# Nanobody substitutions against a bacterial NTF2 family protein

The target is a bacterial nuclear transport factor 2 (NTF2) family protein: MRESANYIQHSAHIAPGREGLFDLIRTLPDTLRYENQLVVAEGNYVIAHGRFSGNDRPTAWIAADIVRFENGKLAEHWDVLQDEANAAQSVSGLPMFGARFPS

The starting nanobody, numbered sequentially along its chain: EVQLVESGGGLVQPGGSLRLSCAASGYRIFIYTLGWYRQAPGKGREFVAAINVFGIANYADSVKGRFTISRDNSKNTVYLQMNSLRAEDTAVYYCAAELLVDDDSIYWGQGTQVTVSS

This is the structural model for those sequences.
Amino acid sequence: MRESANYIQHSAHIAPGREGLFDLIRTLPDTLRYENQLVVAEGNYVIAHGRFSGNDRPTAWIAADIVRFENGKLAEHWDVLQDEANAAQSVSGLPMFGARFPS
Amino acid sequence: EVQLVESGGGLVQPGGSLRLSCAASGYRIFIYTLGWYRQAPGKGREFVAAINVFGIANYADSVKGRFTISRDNSKNTVYLQMNSLRAEDTAVYYCAAELLVDDDSIYWGQGTQVTVSS
Repeated sequence: MRESANYIQHSAHIAPGREGLFDLIRTLPDTLRYENQLVVAEGNYVIAHGRFSGNDRPTAWIAADIVRFENGKLAEHWDVLQDEANAAQSVSGLPMFGARFPS
Repeated sequence: EVQLVESGGGLVQPGGSLRLSCAASGYRIFIYTLGWYRQAPGKGREFVAAINVFGIANYADSVKGRFTISRDNSKNTVYLQMNSLRAEDTAVYYCAAELLVDDDSIYWGQGTQVTVSS
């Protein structure tokens, strides 16, 4: 008996379903790291403010990830990603994530 | 492949505390739910606690209020703080990694012995 996980993907960067997520994961670099600061939950939904570093690019990604859980498993995902601004790029003068600007 | 290495087991008196650690490495470990199972002699392996990358944890009823799972994504390490230990907590504790979106594979550590005895 196979578990057919219903997984609905809304990200502009990820192909649909579990297979789309697995395809993305296979192409991500081994150096990729994820950390989050603020995580909030409402019912079965979770929103996380996070940072993806080690992405083989000049800048990390700052993310807002929205996920819906069903029976303890991810059922649905949305995201917004933006390149992390450094001090010279920041109009506000404050970092997008954490306490310090990236070098 | 995902690799998991447990540490922190030992002998402790009832009412005592231990902290287990599991260092996780390998293929994109941050997308896994990390957790702990245990197996007492002559019994099946049972769920203890798990925590996903977002910090959302769940616990077996038998350990709620006594055990706390936590995760340090920067070190790819999961911890199990075990307080108010009882003789029934005696078991080999296994670190486990399971993908958030399905359950078709679980990676296991080698296990670390916890013995609660007077």

All structures and binding effects here are computational predictions, not measurements.

## p.Phe30Ile

How does p.Phe30Ile affect the bound state? It is predicted to destabilise it.

The binder's Phe30, in CDR1, rests against target Leu32, Tyr34 and Phe52. Isoleucine keeps the aromatic partners but trades Leu32 for Arg33, and the backbone hydrogen bond from binder Leu99 to target Lys73 disappears. A flat ring probably fits this aromatic patch better than a short, branched chain. The starting design remains the running best.

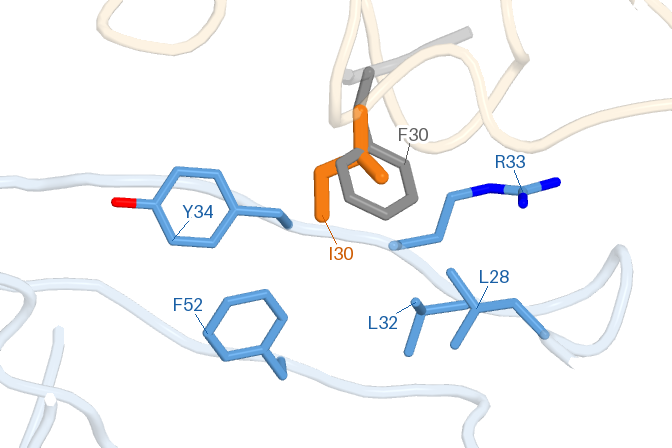
p.Phe30Ile near target Leu32, Tyr34 and Phe52, with the old side chain gray, the new one orange and target residues blue. In every panel, a dashed line is a polar contact in that particular model; some don't hold up in repeat predictions, and the text doesn't count them.

## p.Tyr27Leu

Compared with the running best, does p.Tyr27Leu improve binding? No, predicted binding declines.

In CDR1, Tyr27 lies against target Ile25 and Arg26 and hydrogen-bonds to their backbone. Leucine has no hydroxyl and finds no lasting partner. The binder settles differently, bringing its Arg28 near the like charge of target Arg33, which suggests that the tyrosine helps position the loop.

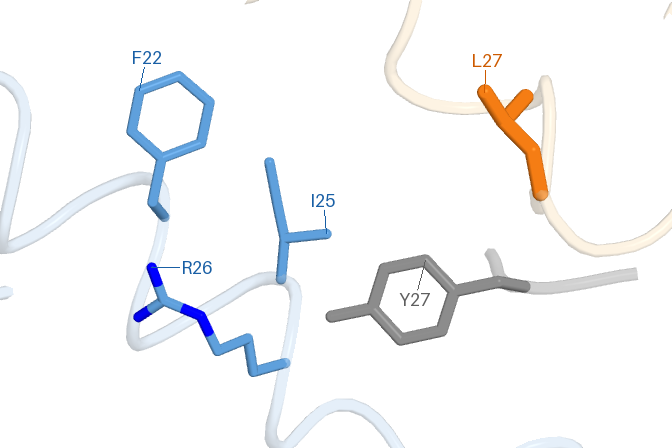
p.Tyr27Leu near target Phe22, Ile25 and Arg26.

## p.Val101Leu

Does p.Val101Leu raise affinity for the target? No, predicted affinity drops.

Val101, in CDR3, nestles among target Tyr7, Arg18, Leu21, Phe22 and Leu74. Leucine loses Phe22 and Leu74, while the backbone hydrogen bonds from binder Val53 to target Asn36 and binder Leu99 to target Lys73 break. Both side chains are hydrophobic, so shape is the likely problem.

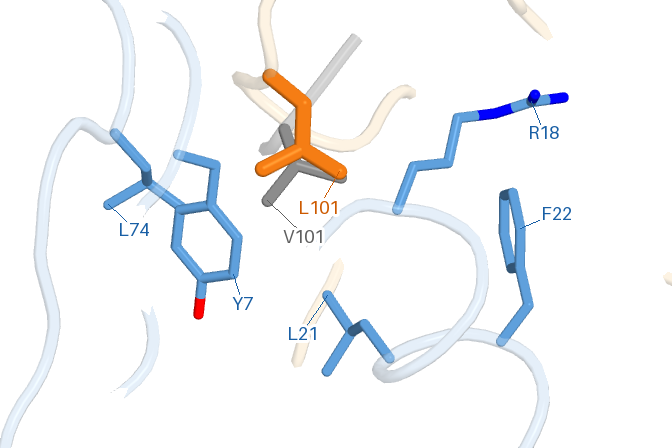
p.Val101Leu among target Tyr7, Arg18, Leu21, Phe22 and Leu74.

## p.Tyr27Ala/p.Phe30Thr/p.Leu100Tyr

How does p.Tyr27Ala/p.Phe30Thr/p.Leu100Tyr rate as a change to binding? Very harmful, the prediction says.

No reliable bound arrangement emerges. The design removes both rings that CDR1 lays on the target and enlarges CDR3's Leu100, which sat against target Leu74. Any of these could contribute.

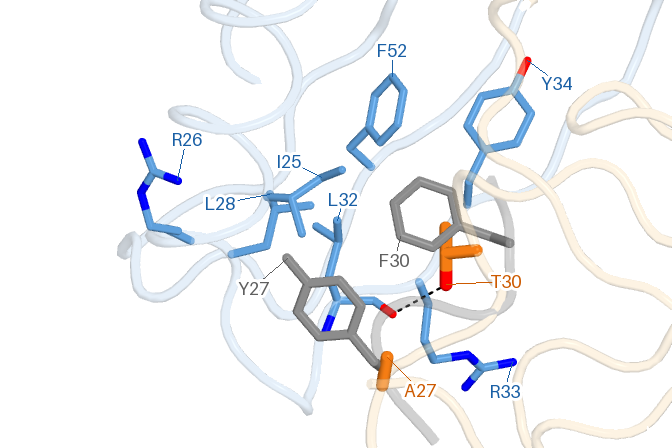
p.Tyr27Ala and p.Phe30Thr near target Ile25, Arg26, Leu32, Tyr34 and Phe52.

## p.Ile31Tyr

What does p.Ile31Tyr do to the bound state? The modelled complex is destabilised.

CDR1's Ile31 makes a hydrophobic contact with Ile25 on a target helix. With tyrosine, the binder cannot be placed with confidence, so there are no new contacts to read. The ring may be too bulky for this spot.

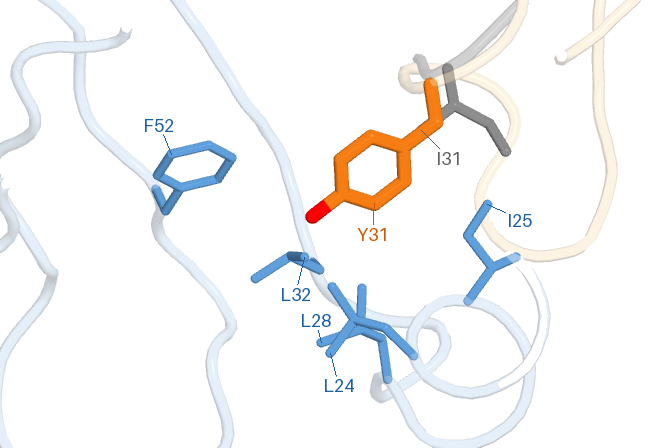
p.Ile31Tyr near target Leu24, Ile25 and Leu28.

## p.Leu100Gln

Does the p.Leu100Gln version bind better than the running best? No, binding is computed to decline.

Leu100 both pairs its backbone with that of target Leu74 and leans against that residue. Glutamine keeps the pairing but loses the nonpolar contact, and the hydrogen bonds to target Asn36 and Lys73 go too. The backbone pairing seems to need support from a suitable side chain.

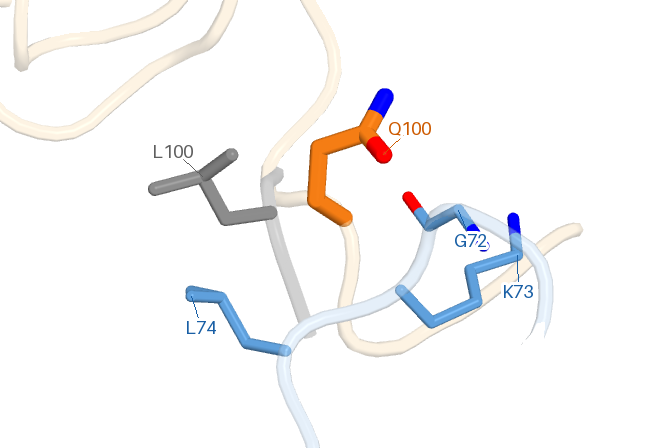
p.Leu100Gln beside target Gly72, Lys73 and Leu74.

## p.Phe30Ile/p.Glu98Thr/p.Val101Thr

Does p.Phe30Ile/p.Glu98Thr/p.Val101Thr improve affinity? No, expected affinity falls.

The binder's Ile30 misses target Phe52, and its Thr98, in CDR3, cannot replace the salt bridge from Glu98 to target Lys73. Thr101, valine-shaped but more polar, retains only target Tyr7 and Leu74. Since p.Phe30Ile is already unfavorable alone, the cost of the threonines is unclear.

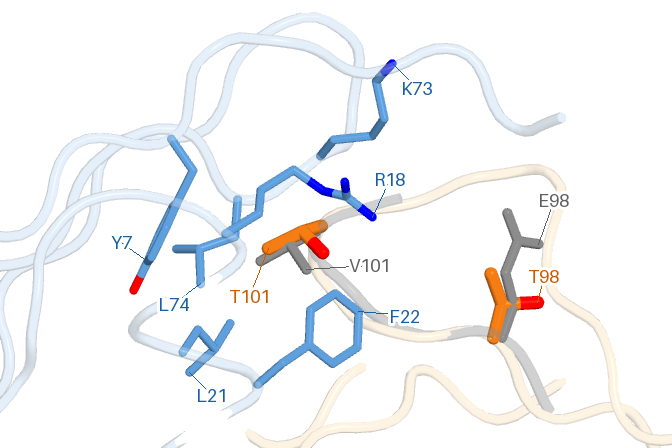
p.Glu98Thr and p.Val101Thr near target Tyr7, Arg18, Leu21, Phe22, Lys73 and Leu74.

## p.Asn52Val/p.Phe54Met/p.Glu98Pro

How should we rate p.Asn52Val/p.Phe54Met/p.Glu98Pro for binding? Harmful, going by the prediction.

CDR2's Phe54 covers target Val46, Ala48, Val67 and Phe69, a hydrophobic patch on the sheet, whereas flexible methionine holds no stable contact. Binder Val52 engages target Phe69, which asparagine only grazed, and Pro98 exchanges the salt bridge for contact with target Phe22. The binder repositions, and these gains apparently fail to cover the losses.

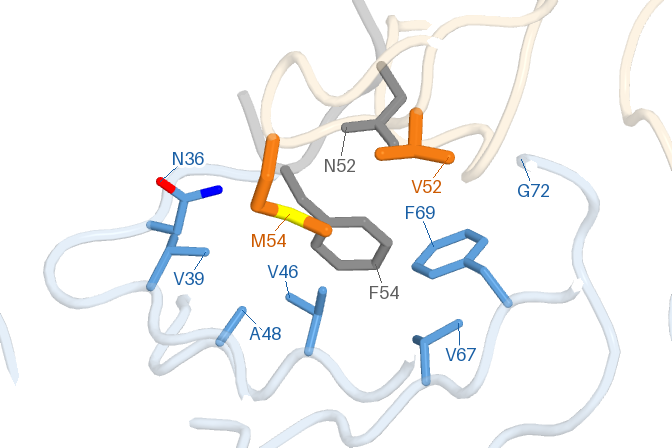
p.Asn52Val and p.Phe54Met near target Val46, Ala48, Val67 and Phe69.

## p.Tyr27Val/p.Phe54Leu/p.Asp102Lys

How does p.Tyr27Val/p.Phe54Leu/p.Asp102Lys affect the bound state? It is predicted to be strongly destabilised.

No trustworthy complex forms in the model. The binder loses rings in CDR1 and CDR2, and CDR3 gains a positive charge where Asp102 skirted the positive target residues Arg18 and Lys73. Lost packing and repulsion are both plausible, but cannot be separated.

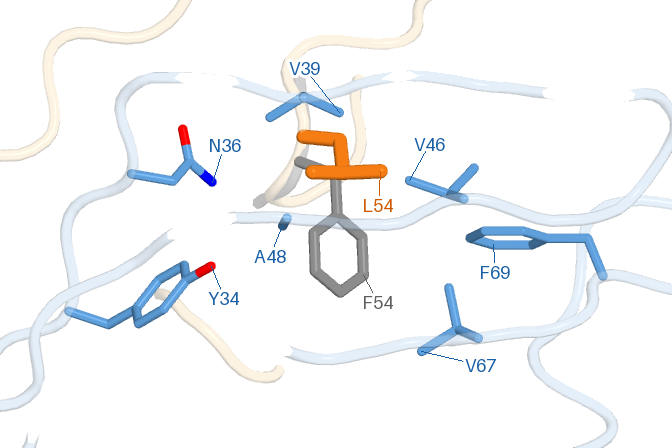
p.Phe54Leu, laid onto the earlier design's pose, near target Val46, Ala48, Val67 and Phe69.

## p.Leu100Phe

Against the running best, is binding improved by p.Leu100Phe? No, modelled binding weakens.

Phenylalanine leaves target Leu74 for Tyr7, Arg18, Leu21 and Phe22, the site that binder Val101 fills in the running best. The binder moves, losing its backbone pairing with target Leu74 and its salt bridge to target Lys73. The ring appears to win hydrophobic contact at the expense of CDR3's alignment.

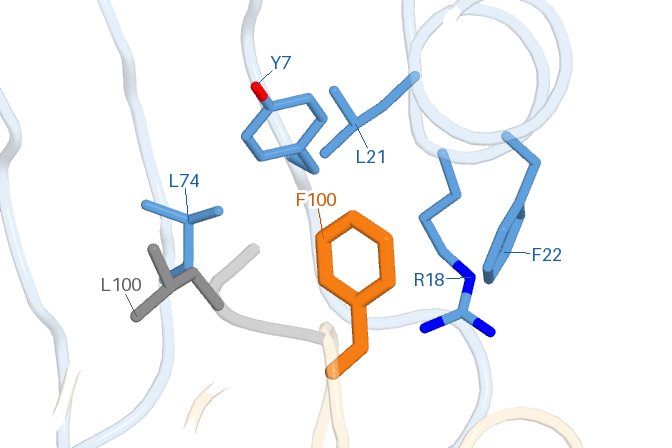
p.Leu100Phe, with the old binder laid onto the new pose, near target Tyr7, Arg18, Leu21, Phe22 and Leu74.

## p.Val53Leu/p.Ile56Val/p.Asp104Glu

Is affinity improved by p.Val53Leu/p.Ile56Val/p.Asp104Glu? No, predicted affinity holds about steady.

In CDR2, Leu53 only brushes target Tyr34 and Asn36, which valine engaged, while Val56 keeps isoleucine's contact with target Val46. Neither acid at CDR3 position 104 holds a target partner. CDR3 loses its hydrogen bonds to target Lys73 and Leu74, perhaps offset by new contacts such as binder Thr33's hydrogen bond to the backbone of target Gly72. The substitutions are not kept.

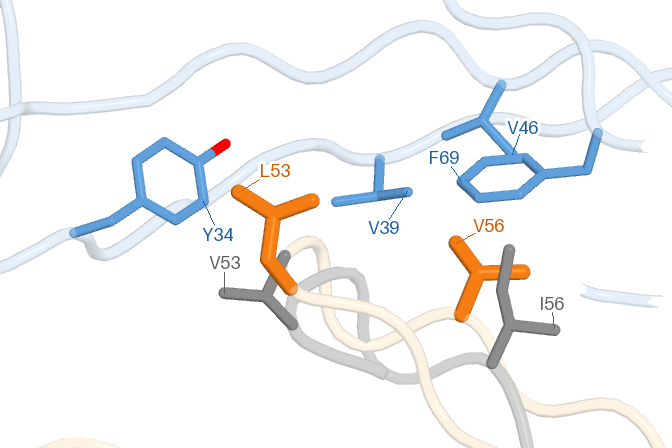
p.Val53Leu and p.Ile56Val near target Tyr34, Val39, Val46 and Phe69.

## p.Glu98Leu/p.Leu99Phe/p.Asp104Asn

What is the verdict on p.Glu98Leu/p.Leu99Phe/p.Asp104Asn? Predicted to harm binding.

The binder's Phe99 extends leucine's contact with target Phe22 to Leu21 and Ile25, but lacks the backbone hydrogen bond to Lys73. Binder Leu98 cannot form the salt bridge, and Asn104 stays unengaged. Extra hydrophobic contact seems a poor exchange for the polar links to target Lys73.

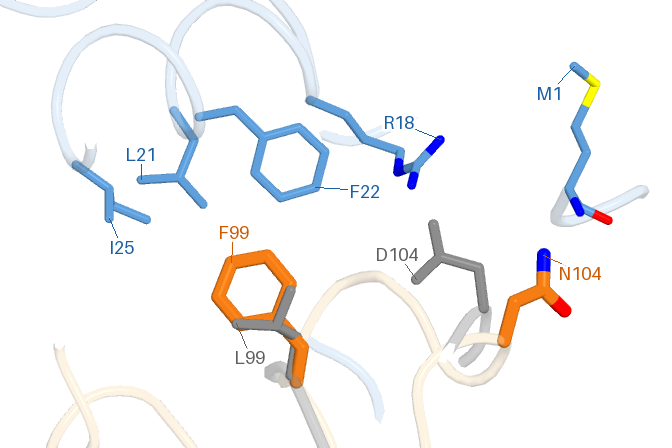
p.Leu99Phe and p.Asp104Asn, with target Arg18, Leu21, Phe22 and Ile25.

## p.Leu100Gly

What happens to the bound state with p.Leu100Gly? The prediction is destabilisation.

Like glutamine, glycine preserves the backbone pairing with target Leu74 but loses the side-chain contact and the hydrogen bonds to target Asn36 and Lys73. A new salt bridge from binder Asp103 to target Lys73 does not rescue it. With polar, aromatic and absent side chains all faring worse, leucine's size and hydrophobicity probably both matter.

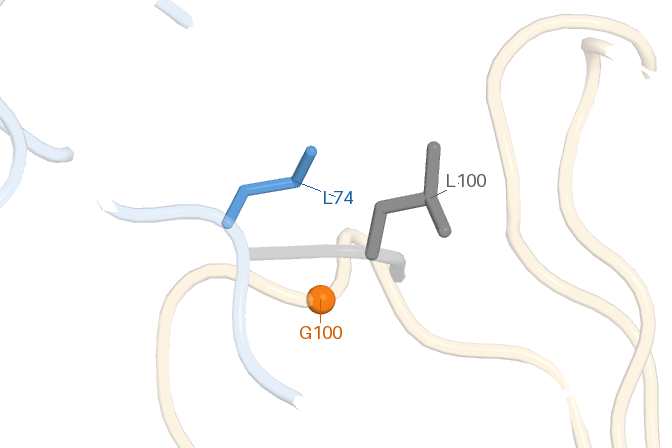
p.Leu100Gly beside target Leu74.

## p.Ile31Leu/p.Phe54Tyr/p.Asp103Ser

Does p.Ile31Leu/p.Phe54Tyr/p.Asp103Ser bind better than the running best? Yes, predicted binding improves.

The binder's Leu31 still touches target Ile25, and its Tyr54 covers the same sheet patch as phenylalanine. CDR3's Ser103, like the aspartate before it, has no lasting partner. These unchanged contacts do not explain the gain, and no single substitution can take the credit. All three carry forward in the new running best.

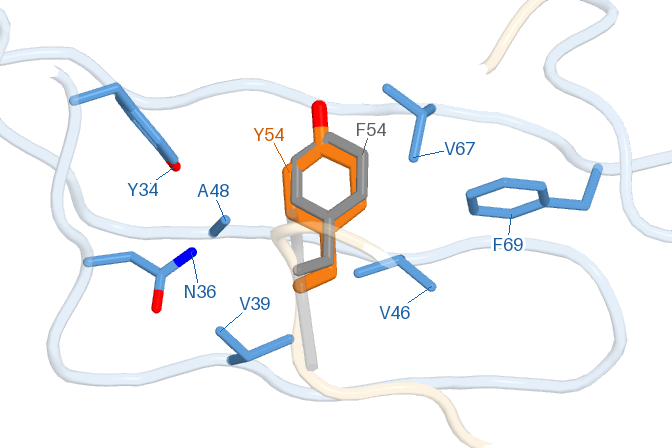
p.Phe54Tyr near target Val46, Ala48, Val67 and Phe69.

## p.Arg28Gly

Does p.Arg28Gly increase affinity? Yes, computed affinity rises.

CDR1's Arg28 lies against target Ile25 and Leu28 and hydrogen-bonds to their backbone, whereas glycine merely grazes Leu28. Its neighbors gain, however: binder Tyr27 reaches target Pro29, Phe30 reaches target Leu28, and Leu31 reaches target Leu21. A small, flexible residue may let the loop settle more closely, outweighing the lost bonds, including a salt bridge between binder Asp104 and target Arg2. This design becomes the running best.

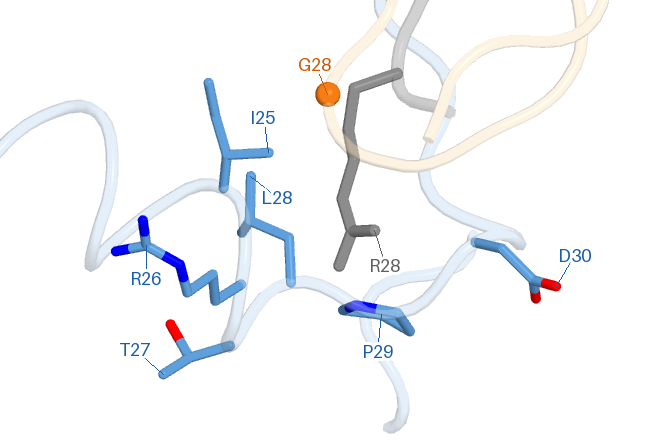
p.Arg28Gly near target Ile25, Leu28, Pro29 and Asp30.

## p.Val101Ser

How does p.Val101Ser rate for binding? Very harmful, according to the model.

Serine abandons valine's site among target Tyr7, Arg18, Leu21 and Leu74, instead touching target Lys73 and making a backbone hydrogen bond to target Ser4. CDR1 also loses its new contacts with target Pro29 and Leu21. Serine is probably too small and polar for a site where leucine also fits poorly.

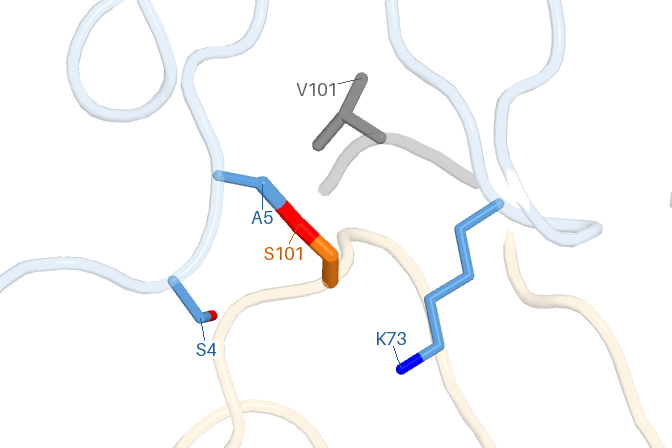
p.Val101Ser, with the old binder laid onto the new pose, near target Ser4, Ala5 and Lys73.

## p.Tyr32Pro/p.Asn52Asp/p.Asp102Glu

How does p.Tyr32Pro/p.Asn52Asp/p.Asp102Glu change the bound state? It is predicted to destabilise it severely.

The binder has no dependable placement, although its Tyr32 had no lasting target contact and its Asn52 and Asp102 had only marginal ones. Lost contacts therefore explain little. Proline might distort CDR1, or a charge beside target Phe69 might be costly.

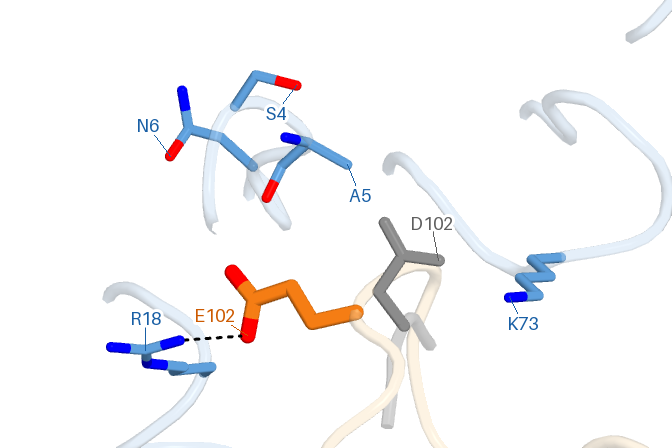
p.Asp102Glu near target Ser4, Ala5, Asn6, Arg18 and Lys73.

## What this target wants from a binder

The best design overall carries p.Arg28Gly/p.Ile31Leu/p.Phe54Tyr/p.Asp103Ser. It has a confidently modelled interface and is predicted to bind far better than the start.

Its sequence: EVQLVESGGGLVQPGGSLRLSCAASGYGIFLYTLGWYRQAPGKGREFVAAINVYGIANYADSVKGRFTISRDNSKNTVYLQMNSLRAEDTAVYYCAAELLVDSDSIYWGQGTQVTVSS

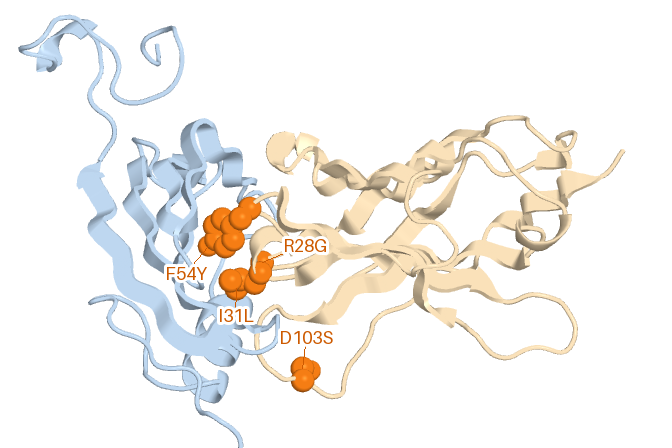
The final complex, with the target pale blue, the binder pale orange and side chains that differ from the start as orange spheres.

In CDR1, the predictions favor aromatic rings at binder positions 27 and 30, with Tyr27 ending up against target Pro29 and Asp30, and Phe30 against target Leu28, Leu32, Tyr34 and Phe52. They prefer glycine to arginine at 28, and an aliphatic residue at 31 facing target Leu21 and Ile25.

In CDR2, they favor an aromatic residue at 54 over target Val46, Ala48, Val67 and Phe69, though that evidence comes from combined substitutions. Binder Val53 adds contact with target Tyr34 and a backbone hydrogen bond to Asn36, but this position and 56 appear to tolerate conservative changes.

In CDR3, they favor keeping Glu98 and Leu99 linked to target Lys73, Leu100 paired with target Leu74, and compact, nonpolar Val101 among target Tyr7, Arg18, Leu21 and Leu74.

The predictions argue against removing the interface rings, placing tyrosine at 31, or changing the size or polarity of Leu100 and Val101. Added hydrophobic contact is not expected to help when it comes at the cost of CDR3's hydrogen bonds and salt bridge.